The target is protein NATD1 from Photinus pyralis.

Target sequence: MSFLTKNVAQNLLYFLKKVHLPPGIWNQFLLEHDAVKHMFFMEVENAKIALFYSKTGDVFRLEYIKVPPNLQRRGFGRILAKETFKYIAMNNYKMSISCRFIKKIFEENKGDYKQFYIE

Starting minibinder: SELERLFEEYISLIKEGLARLVGEERAEEIVEVVRNASDEELEEVREEMKRVSSSLAYLFDMAVIVVKNMRKGNKNFKLSKEFVKKLVEEQLQ

The predicted pose of the binder on its target:
């Protein structure tokens, strides 16, 4: 680790702690991954929506989505599924899908994600 | 190599997206951090980016993924440049 690298990281952290960008005008949803709990999640309106999986090697079996009642039927489950597909694609993992809802969203977006899918 | 050139093109596309959010100088600094910082430093930077903008944190995460796969020499990393560009542009809308 070079002296220049340490300085750049410290300067960047200092900048980030003081910067004010327009809040949330682009992507308001950030996928988080808890590999211990085998879930992908997002914070939405001070609540958590989560997608649970089991994993064998580099294959994620996407099993179900849990959405708190006050967030249901507002499109958040759909967003969480799509962001999970993006994560799998960006990491060059594979997925299978056992949940009917997640499978429906996959089929609607199959052109983008078919190469990462395993029956 | 061809693989290294492809990864560098991914990094360049992500950096252009970062530059639209924080400017070219800061985007260069972010890429330097992604290439060279420890995992602990990357985690600290990500948490501050998440506080500032979800889009900033997302582009940072993309860059980290690309750099880690470049270092592994992952020959199976088969994203198209058009797909990476699409993901970057989605963060800027």
């Amino acid at each position: 680790m070079s002296f220049l690298t340490k300085n750049v990281a410290q300067n960047l952290l200092y900048f980030l702690k003081k910067v004010h960008l327009p809040p949330g005008i682009w992507n308001q949803f950030l996928l988080e991954h808890d590999a211990v709990k085998h879930m992908f999640f997002m914070e939405v309106e001070n609540a958590k929506i989560a997608l649970f999986y089991s994993k064998t090697g580099d294959v994620f079996r996407l099993e179900y989505i849990k959405v708190p009642p006050n967030l249901q039927r507002r499109g958040f489950g759909r967003i969480l599924a799509k962001e999970t597909f993006k994560y799998i694609a960006m990491n060059n993992y594979k997925m299978s899908i056992s949940c009917r809802f997640i499978k429906k969203i996959f089929e609607e977006n199959k052109g983008d994600y078919k190469q990462f899918y395993i029956e | 190599s061809e693989l290294e050139r492809l990864f560098e093109e991914y990094i360049s596309l992500i950096k252009e997206g970062l530059a639209r959010l924080v400017g070219e100088e800061r985007a260069e600094e972010i890429v330097e951090v992604v290439r060279n910082a420890s995992d602990e430093e990357l985690e600290e930077v990500r948490e501050e980016m998440k506080r500032v903008s979800s889009s900033l944190a997302y582009l940072f995460d993309m860059a980290v993924i690309v750099v880690k796969n470049m270092r592994k020499g992952n020959k199976n990393f088969k994203l198209s440049k058009e797909f990476v560009k699409k993901l970057v542009e989605e963060q800027l809308q």

All structures and binding changes described here are computed, and none has been confirmed by experiment.

## Design 1: L92->A

Binder L92, in helix 5, only grazes target W26. As a result of L92->A, predicted affinity is lost. Alanine makes no lasting contact with the target, though so faint an original contact hardly explains the drop. The starting sequence remains the working design.

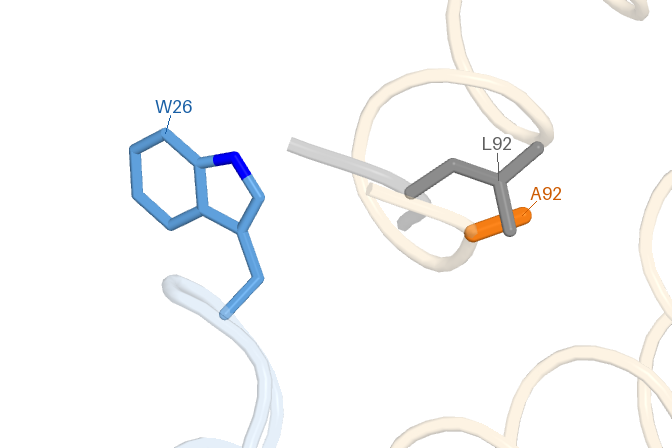
L92->A beside target W26, with the old side chain gray, the new one orange and target residues blue. Throughout, dashed lines are the polar contacts of just the one model drawn; the text follows the consensus of the predictions, so the two can differ.

## Design 2: A57->L + M62->Q

In binder helix 4, A57 rests against target L30 and M62 against target M90. Looking at this pair, the predicted verdict is strongly unfavorable, and neither edit is kept. Q62 still meets M90, but L57 loses L30, as does binder Y58, and the salt bridge from binder R46 to target E32 breaks. Leucine may be too bulky here, or glutamine too polar.

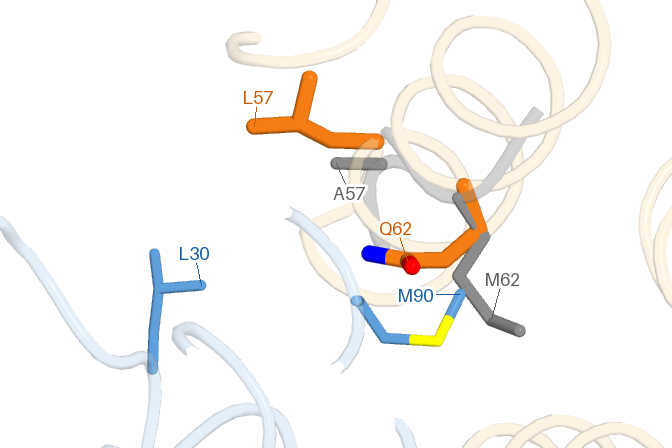
A57->L + M62->Q with target L30 and M90.

## Design 3: L87->F

Binder L87, in helix 5, lies against target K86 and M90. The L87->F variant is modelled as affinity-neutral and is not adopted. Phenylalanine reaches the same residues, suggesting that either hydrophobic side chain serves. Binder Y58 gains hydrogen bonds to the target backbone while binder F77 loses M90.

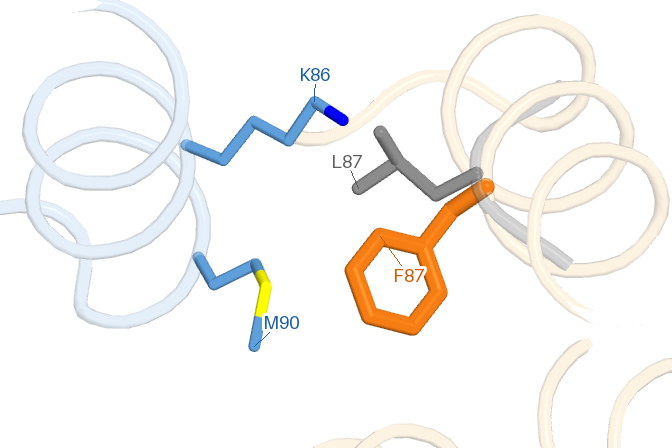
L87->F with target K86 and M90.

## Design 4: N69->Q

Binder N69, in helix 4, has no consistent partner on the target. With N69->Q, predicted affinity is gained, and this becomes the working design. Glutamine hydrogen-bonds to the backbone of target N91, probably because its extra methylene brings the amide within reach. Binder Y58 also picks up a hydrogen bond to target E83, which may contribute.

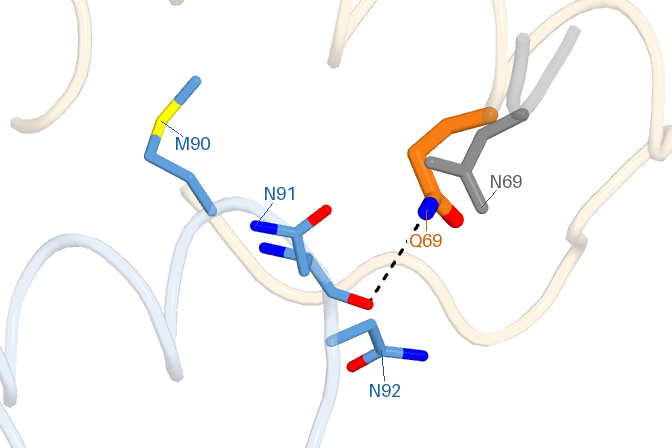
N69->Q with target M90, N91 and N92.

## Design 5: V33->S + E90->P

Binder V33, in helix 2, nestles among target V8, A9 and L12, while binder E90, in helix 5, forms a salt bridge with target K86. The computed verdict on the pair is strongly unfavorable, and it is discarded. No reliable bound arrangement emerges. Serine gives up hydrophobic surface, and proline removes a charge and tends to disrupt helices, so either could be responsible.

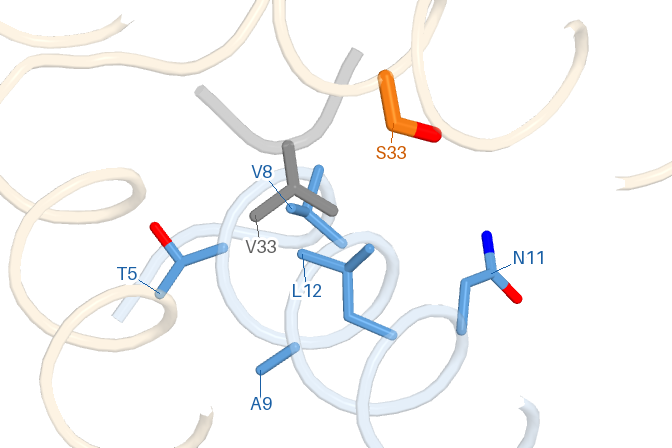
V33->S with target T5, V8, A9, N11 and L12.

## Design 6: R26->K + R46->I

Binder R26, in helix 2, leans on target F15, and binder R46, in helix 3, pairs with target E32. This variant is predicted to reduce affinity sharply and is set aside. K26 keeps F15, but I46 loses hold of the target, and binder K50 also loses its salt bridge to E32. Leaving that acidic residue without its partners is a plausible cause, although the edits are not separated.

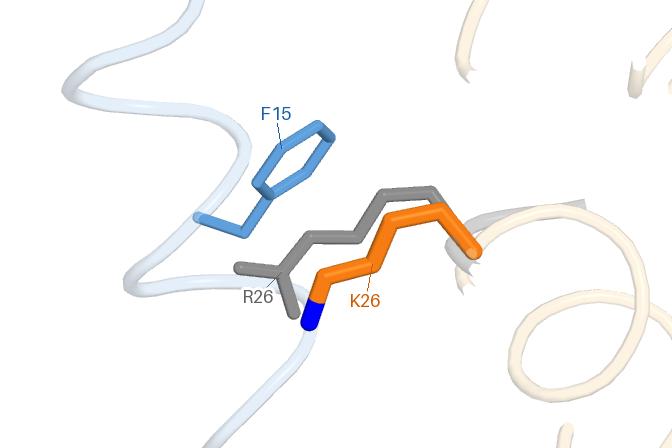
R26->K with target F15.

## Design 7: A37->R + D61->E

Binder A37, in the loop after helix 2, brushes target T5, and binder D61, in helix 4, brushes target L30. As a result of these edits, much predicted affinity is lost, so both are dropped. R37 spreads across target T5, K6 and A9, E61 finds no stable partner, and binder Y58 loses its bond to target E83. Arginine may be repelled by K6, but the contacts leave the cause uncertain.

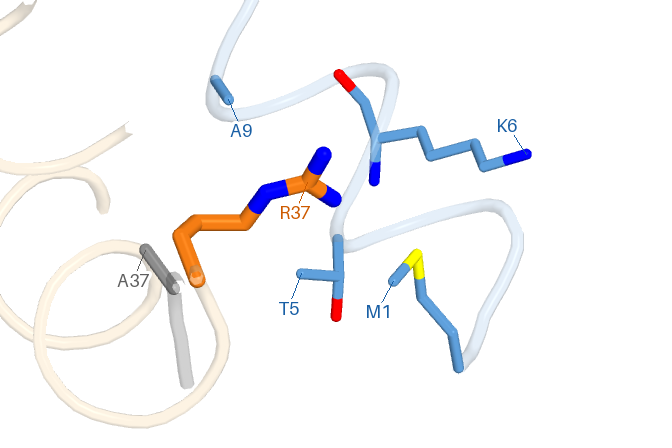
A37->R with target M1, T5, K6 and A9.

## Design 8: R46->W

This edit replaces only binder R46, the salt-bridge partner of target E32. The predicted verdict is unfavorable, and arginine stays. Tryptophan lies against target L30 and E32 but cannot supply a positive charge, and the bond from binder Y58 to target E83 disappears. The added packing apparently does not repay the lost polar interactions.

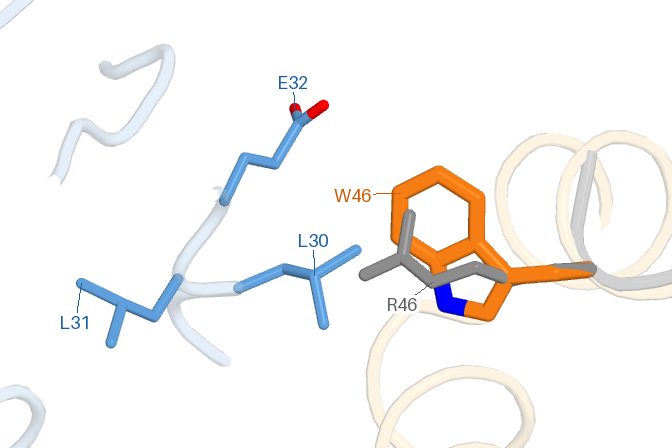
R46->W with target L30, L31 and E32.

## Design 9: I30->D + M49->K

Binder I30, in helix 2, touches target L12, and binder M49, in helix 3, touches target L16. In the modelled complex, this variant is strongly affinity-reducing, and it is rejected. Neither new residue holds a contact, and binder V22 and V33 slip off target F15 and L12, respectively. Charged groups are costly to bury and probably suit this leucine-rich face poorly.

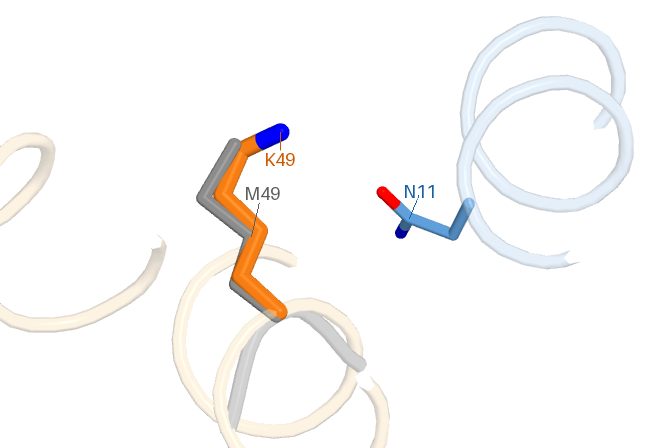
M49->K near target N11, with the old binder laid onto the new pose.

## Design 10: E41->D

Binder E41, in helix 3, sits at the fringe of target T5, K6 and A9. With E41->D, predicted affinity is neither gained nor lost, and the working design stands. Aspartate contacts target M1 and forms a salt bridge with K6. An ion pair at the edge may be worth little, and binder K78 also comes near the like-charged target K94.

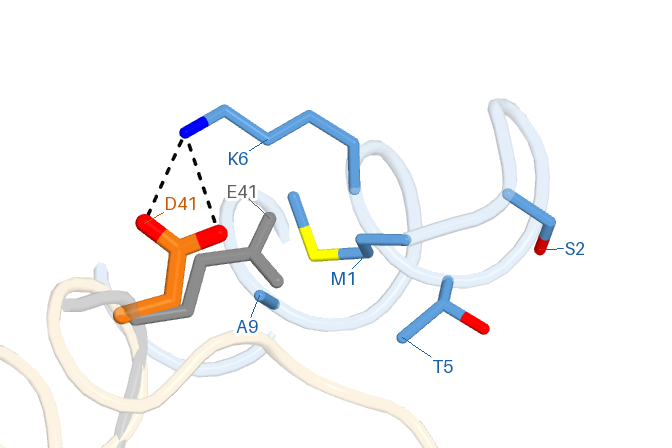
E41->D with target M1, S2, T5, K6 and A9.

## Design 11: I30->R + F77->H

Binder I30 sits against target L12, while binder F77, in the loop before helix 5, skims target M90 and N92. Looking at these edits, the computed verdict is strongly unfavorable, and neither is retained. The complex has no dependable pose. A charge beside L12 is again suspect, though the more polar ring at 77 may share the blame.

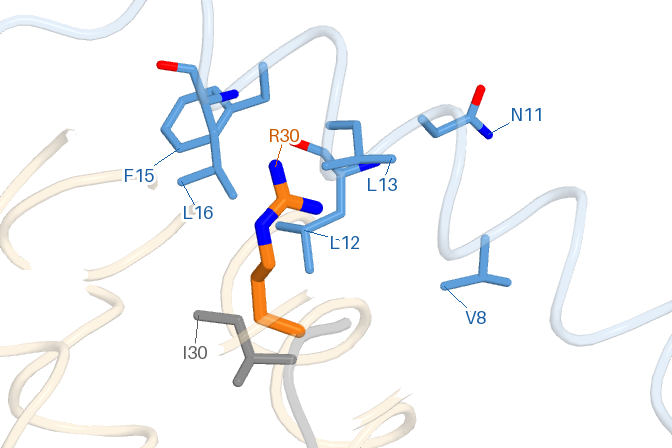
I30->R with target V8, N11, L12, L13, F15 and L16, the variant laid onto the earlier design's pose.

## Design 12: R46->K

Binder R46, which pairs with target E32, is exchanged for the other strongly basic residue. The variant is predicted to be strongly affinity-reducing, so R46 remains. Lysine fails to engage the target, and binder Q69 loses its bond to target N91. Charge alone appears insufficient: with isoleucine and tryptophan also missing the salt bridge, arginine's reach and broad guanidinium group probably matter.

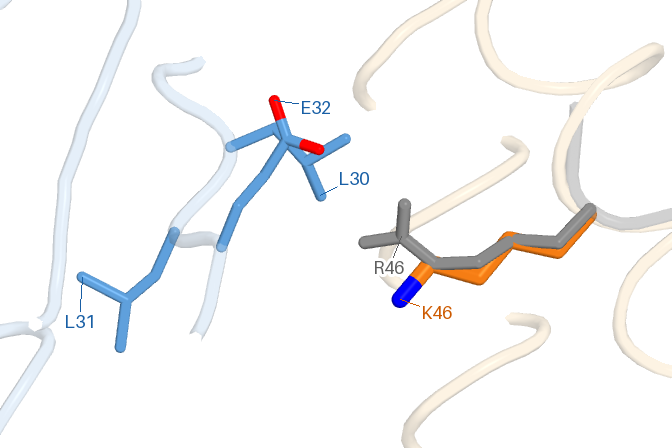
R46->K with target L30, L31 and E32.

## Design 13: A63->L + F77->Y

Binder A63, in helix 4, has no regular target contact, and binder F77 lightly touches target M90 and N92. As a result of the pair, predicted affinity is gained, and both edits join Q69 in the working design. Y77 settles against M90 and N92 and hydrogen-bonds to the M90 backbone, while L63 stays clear of the target. The tyrosine hydroxyl offers the visible explanation, but leucine could help within the binder, and neither edit is tested alone.

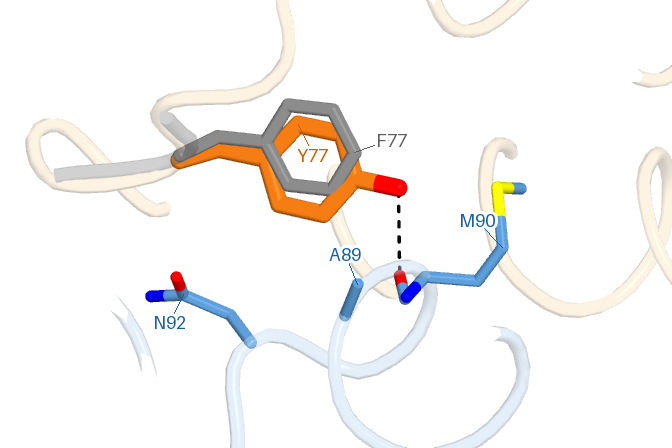
F77->Y with target A89, M90 and N92.

## Design 14: M62->V + Q69->H

Binder M62 lies on target M90, and binder Q69 bonds to the backbone of target N91. The predicted verdict here is unfavorable, and the pair is not kept. V62 retains M90 and H69 retains the hydrogen bond, yet binder Y58 loses target L30 and E83, and binder L79 loses target F116. The new shapes may shift how helix 4 sits, at a cost to other contacts.

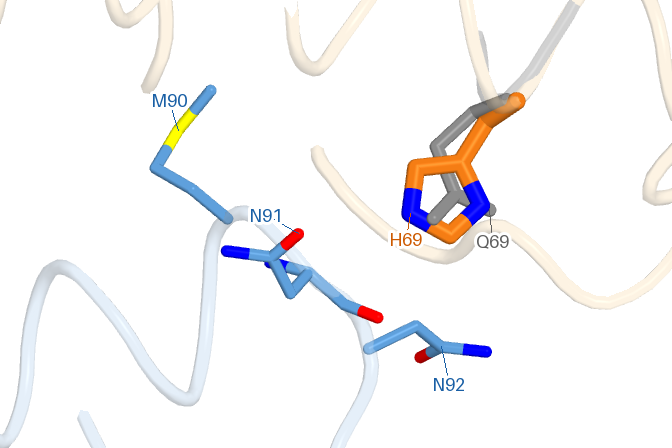
Q69->H with target M90, N91 and N92.

## Design 15: I30->L + S53->V

Binder I30 contacts target L12, and binder S53, in the loop between helices 3 and 4, contacts target L21. This variant is computed to lower affinity greatly and is abandoned. No trustworthy pose is found, so contacts cannot explain the result. Leucine preserves hydrophobicity, which suggests that either shape matters at 30 or branched valine fits the loop badly.

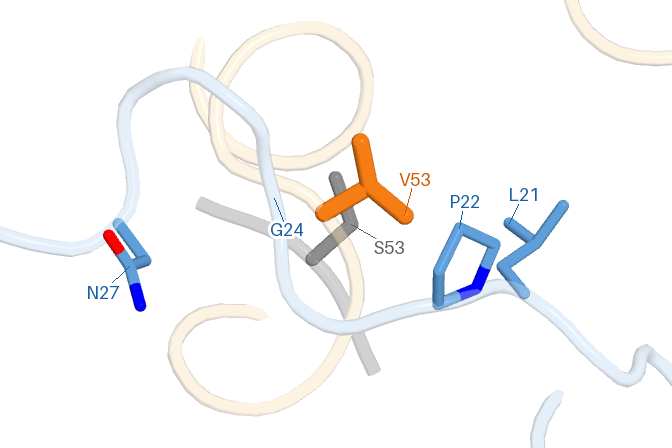
S53->V with target L21, P22, G24 and N27.

## Design 16: E48->A

Binder E48, in helix 3, stretches across target L13, L16 and K17. With E48->A, expected affinity is essentially unchanged, and the edit is not carried forward. Alanine keeps only L16. The glutamate has no salt bridge to K17 to lose, and its other contacts seem to add little.

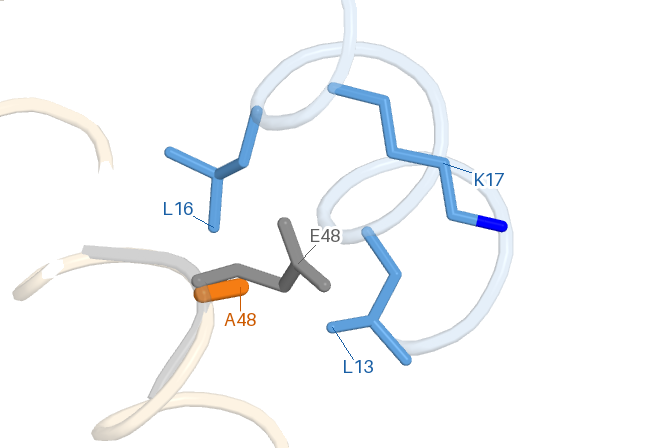
E48->A with target L13, L16 and K17.

## Design 17: V52->R + L56->K

Binder V52, in helix 3, fits among target L16, V19 and L21, while binder L56, in helix 4, just reaches L16 and L21. The predicted verdict is strongly unfavorable, and both edits are discarded. The binder has no convincing placement on the target. Long, positive side chains probably clash with this hydrophobic patch, which also lies close to target K17.

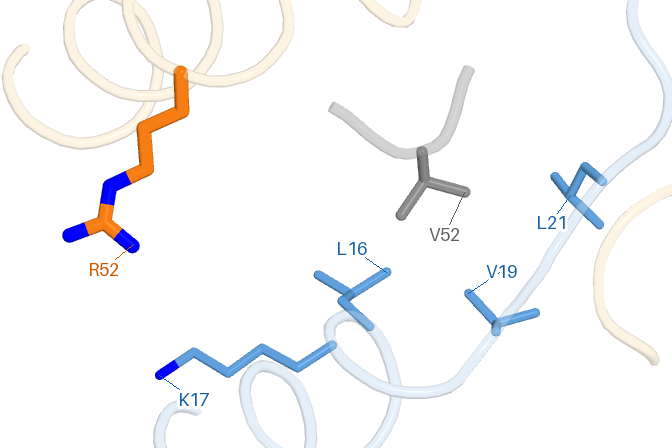
V52->R with target L16, K17, V19 and L21, the variant laid onto the earlier design's pose.

## Design 18: E32->K + L87->F

Binder E32, in helix 2, rests on target V8, and binder L87 on target K86 and M90. The variant is modelled as affinity-reducing, leaving the working design unchanged. K32 loses V8, F87 keeps its partners, and binder L79 and F83 lose target F116 and D112, respectively. Since L87->F alone is neutral in design 3, suspicion falls on the charge reversal, although the background now differs.

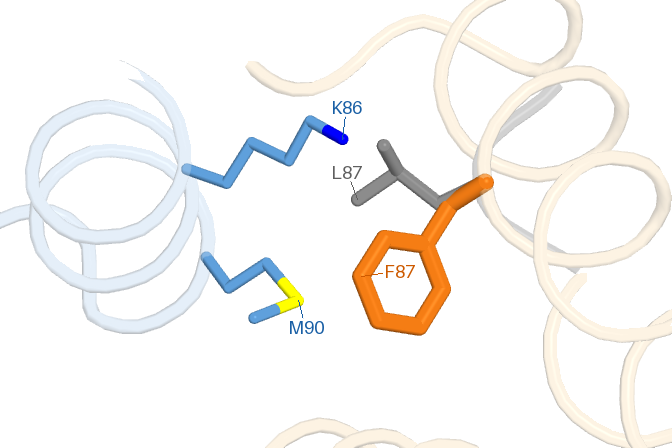
L87->F with target K86 and M90.

## What the target wants

The best design is design 13, which carries A63->L + N69->Q + F77->Y and is predicted to bind far better than the start, with a confidently modelled interface.

Final sequence: SELERLFEEYISLIKEGLARLVGEERAEEIVEVVRNASDEELEEVREEMKRVSSSLAYLFDMLVIVVKQMRKGNKNYKLSKEFVKKLVEEQLQ

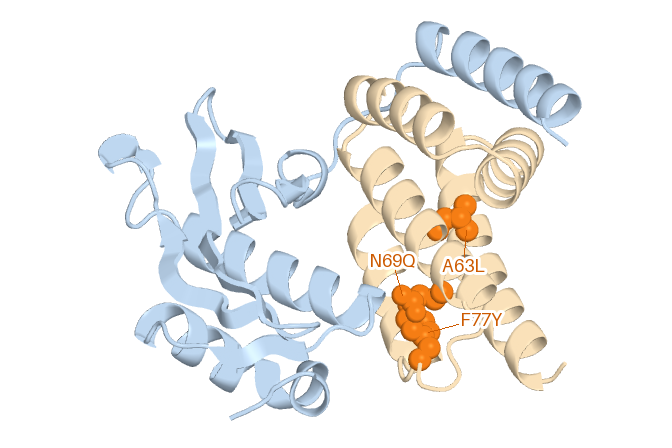
The whole final complex, with the target pale blue, the binder pale orange and side chains that differ from the start as orange spheres.

The predictions favor hydrophobic side chains at binder I30, V33, M49 and V52, facing target V8, A9, L12, L16, V19 and L21. Variants with charged or polar residues here fare badly, though each carries a second edit.

At target E32, the predictions favor arginine at binder 46, accompanied by K50. Even lysine is a poor substitute for that arginine. Nearby, binder A57 and Y58 cover target L30, and Y58 bonds to target E83.

Around target M90, the preferred arrangement combines packing from binder M62, I65, L79 and L87 with side chains able to hydrogen-bond to the target backbone: glutamine at 69 and, in a design that also has L63, tyrosine at 77. Binder 41, 48 and 87 tolerate the single edits tried, without predicted benefit.

Overall, the predictions favor extending polar side chains toward the backbone of target M90 and N91, while avoiding charge on the hydrophobic face, proline in a contacting helix, and replacement of binder R46 or shortening of L92.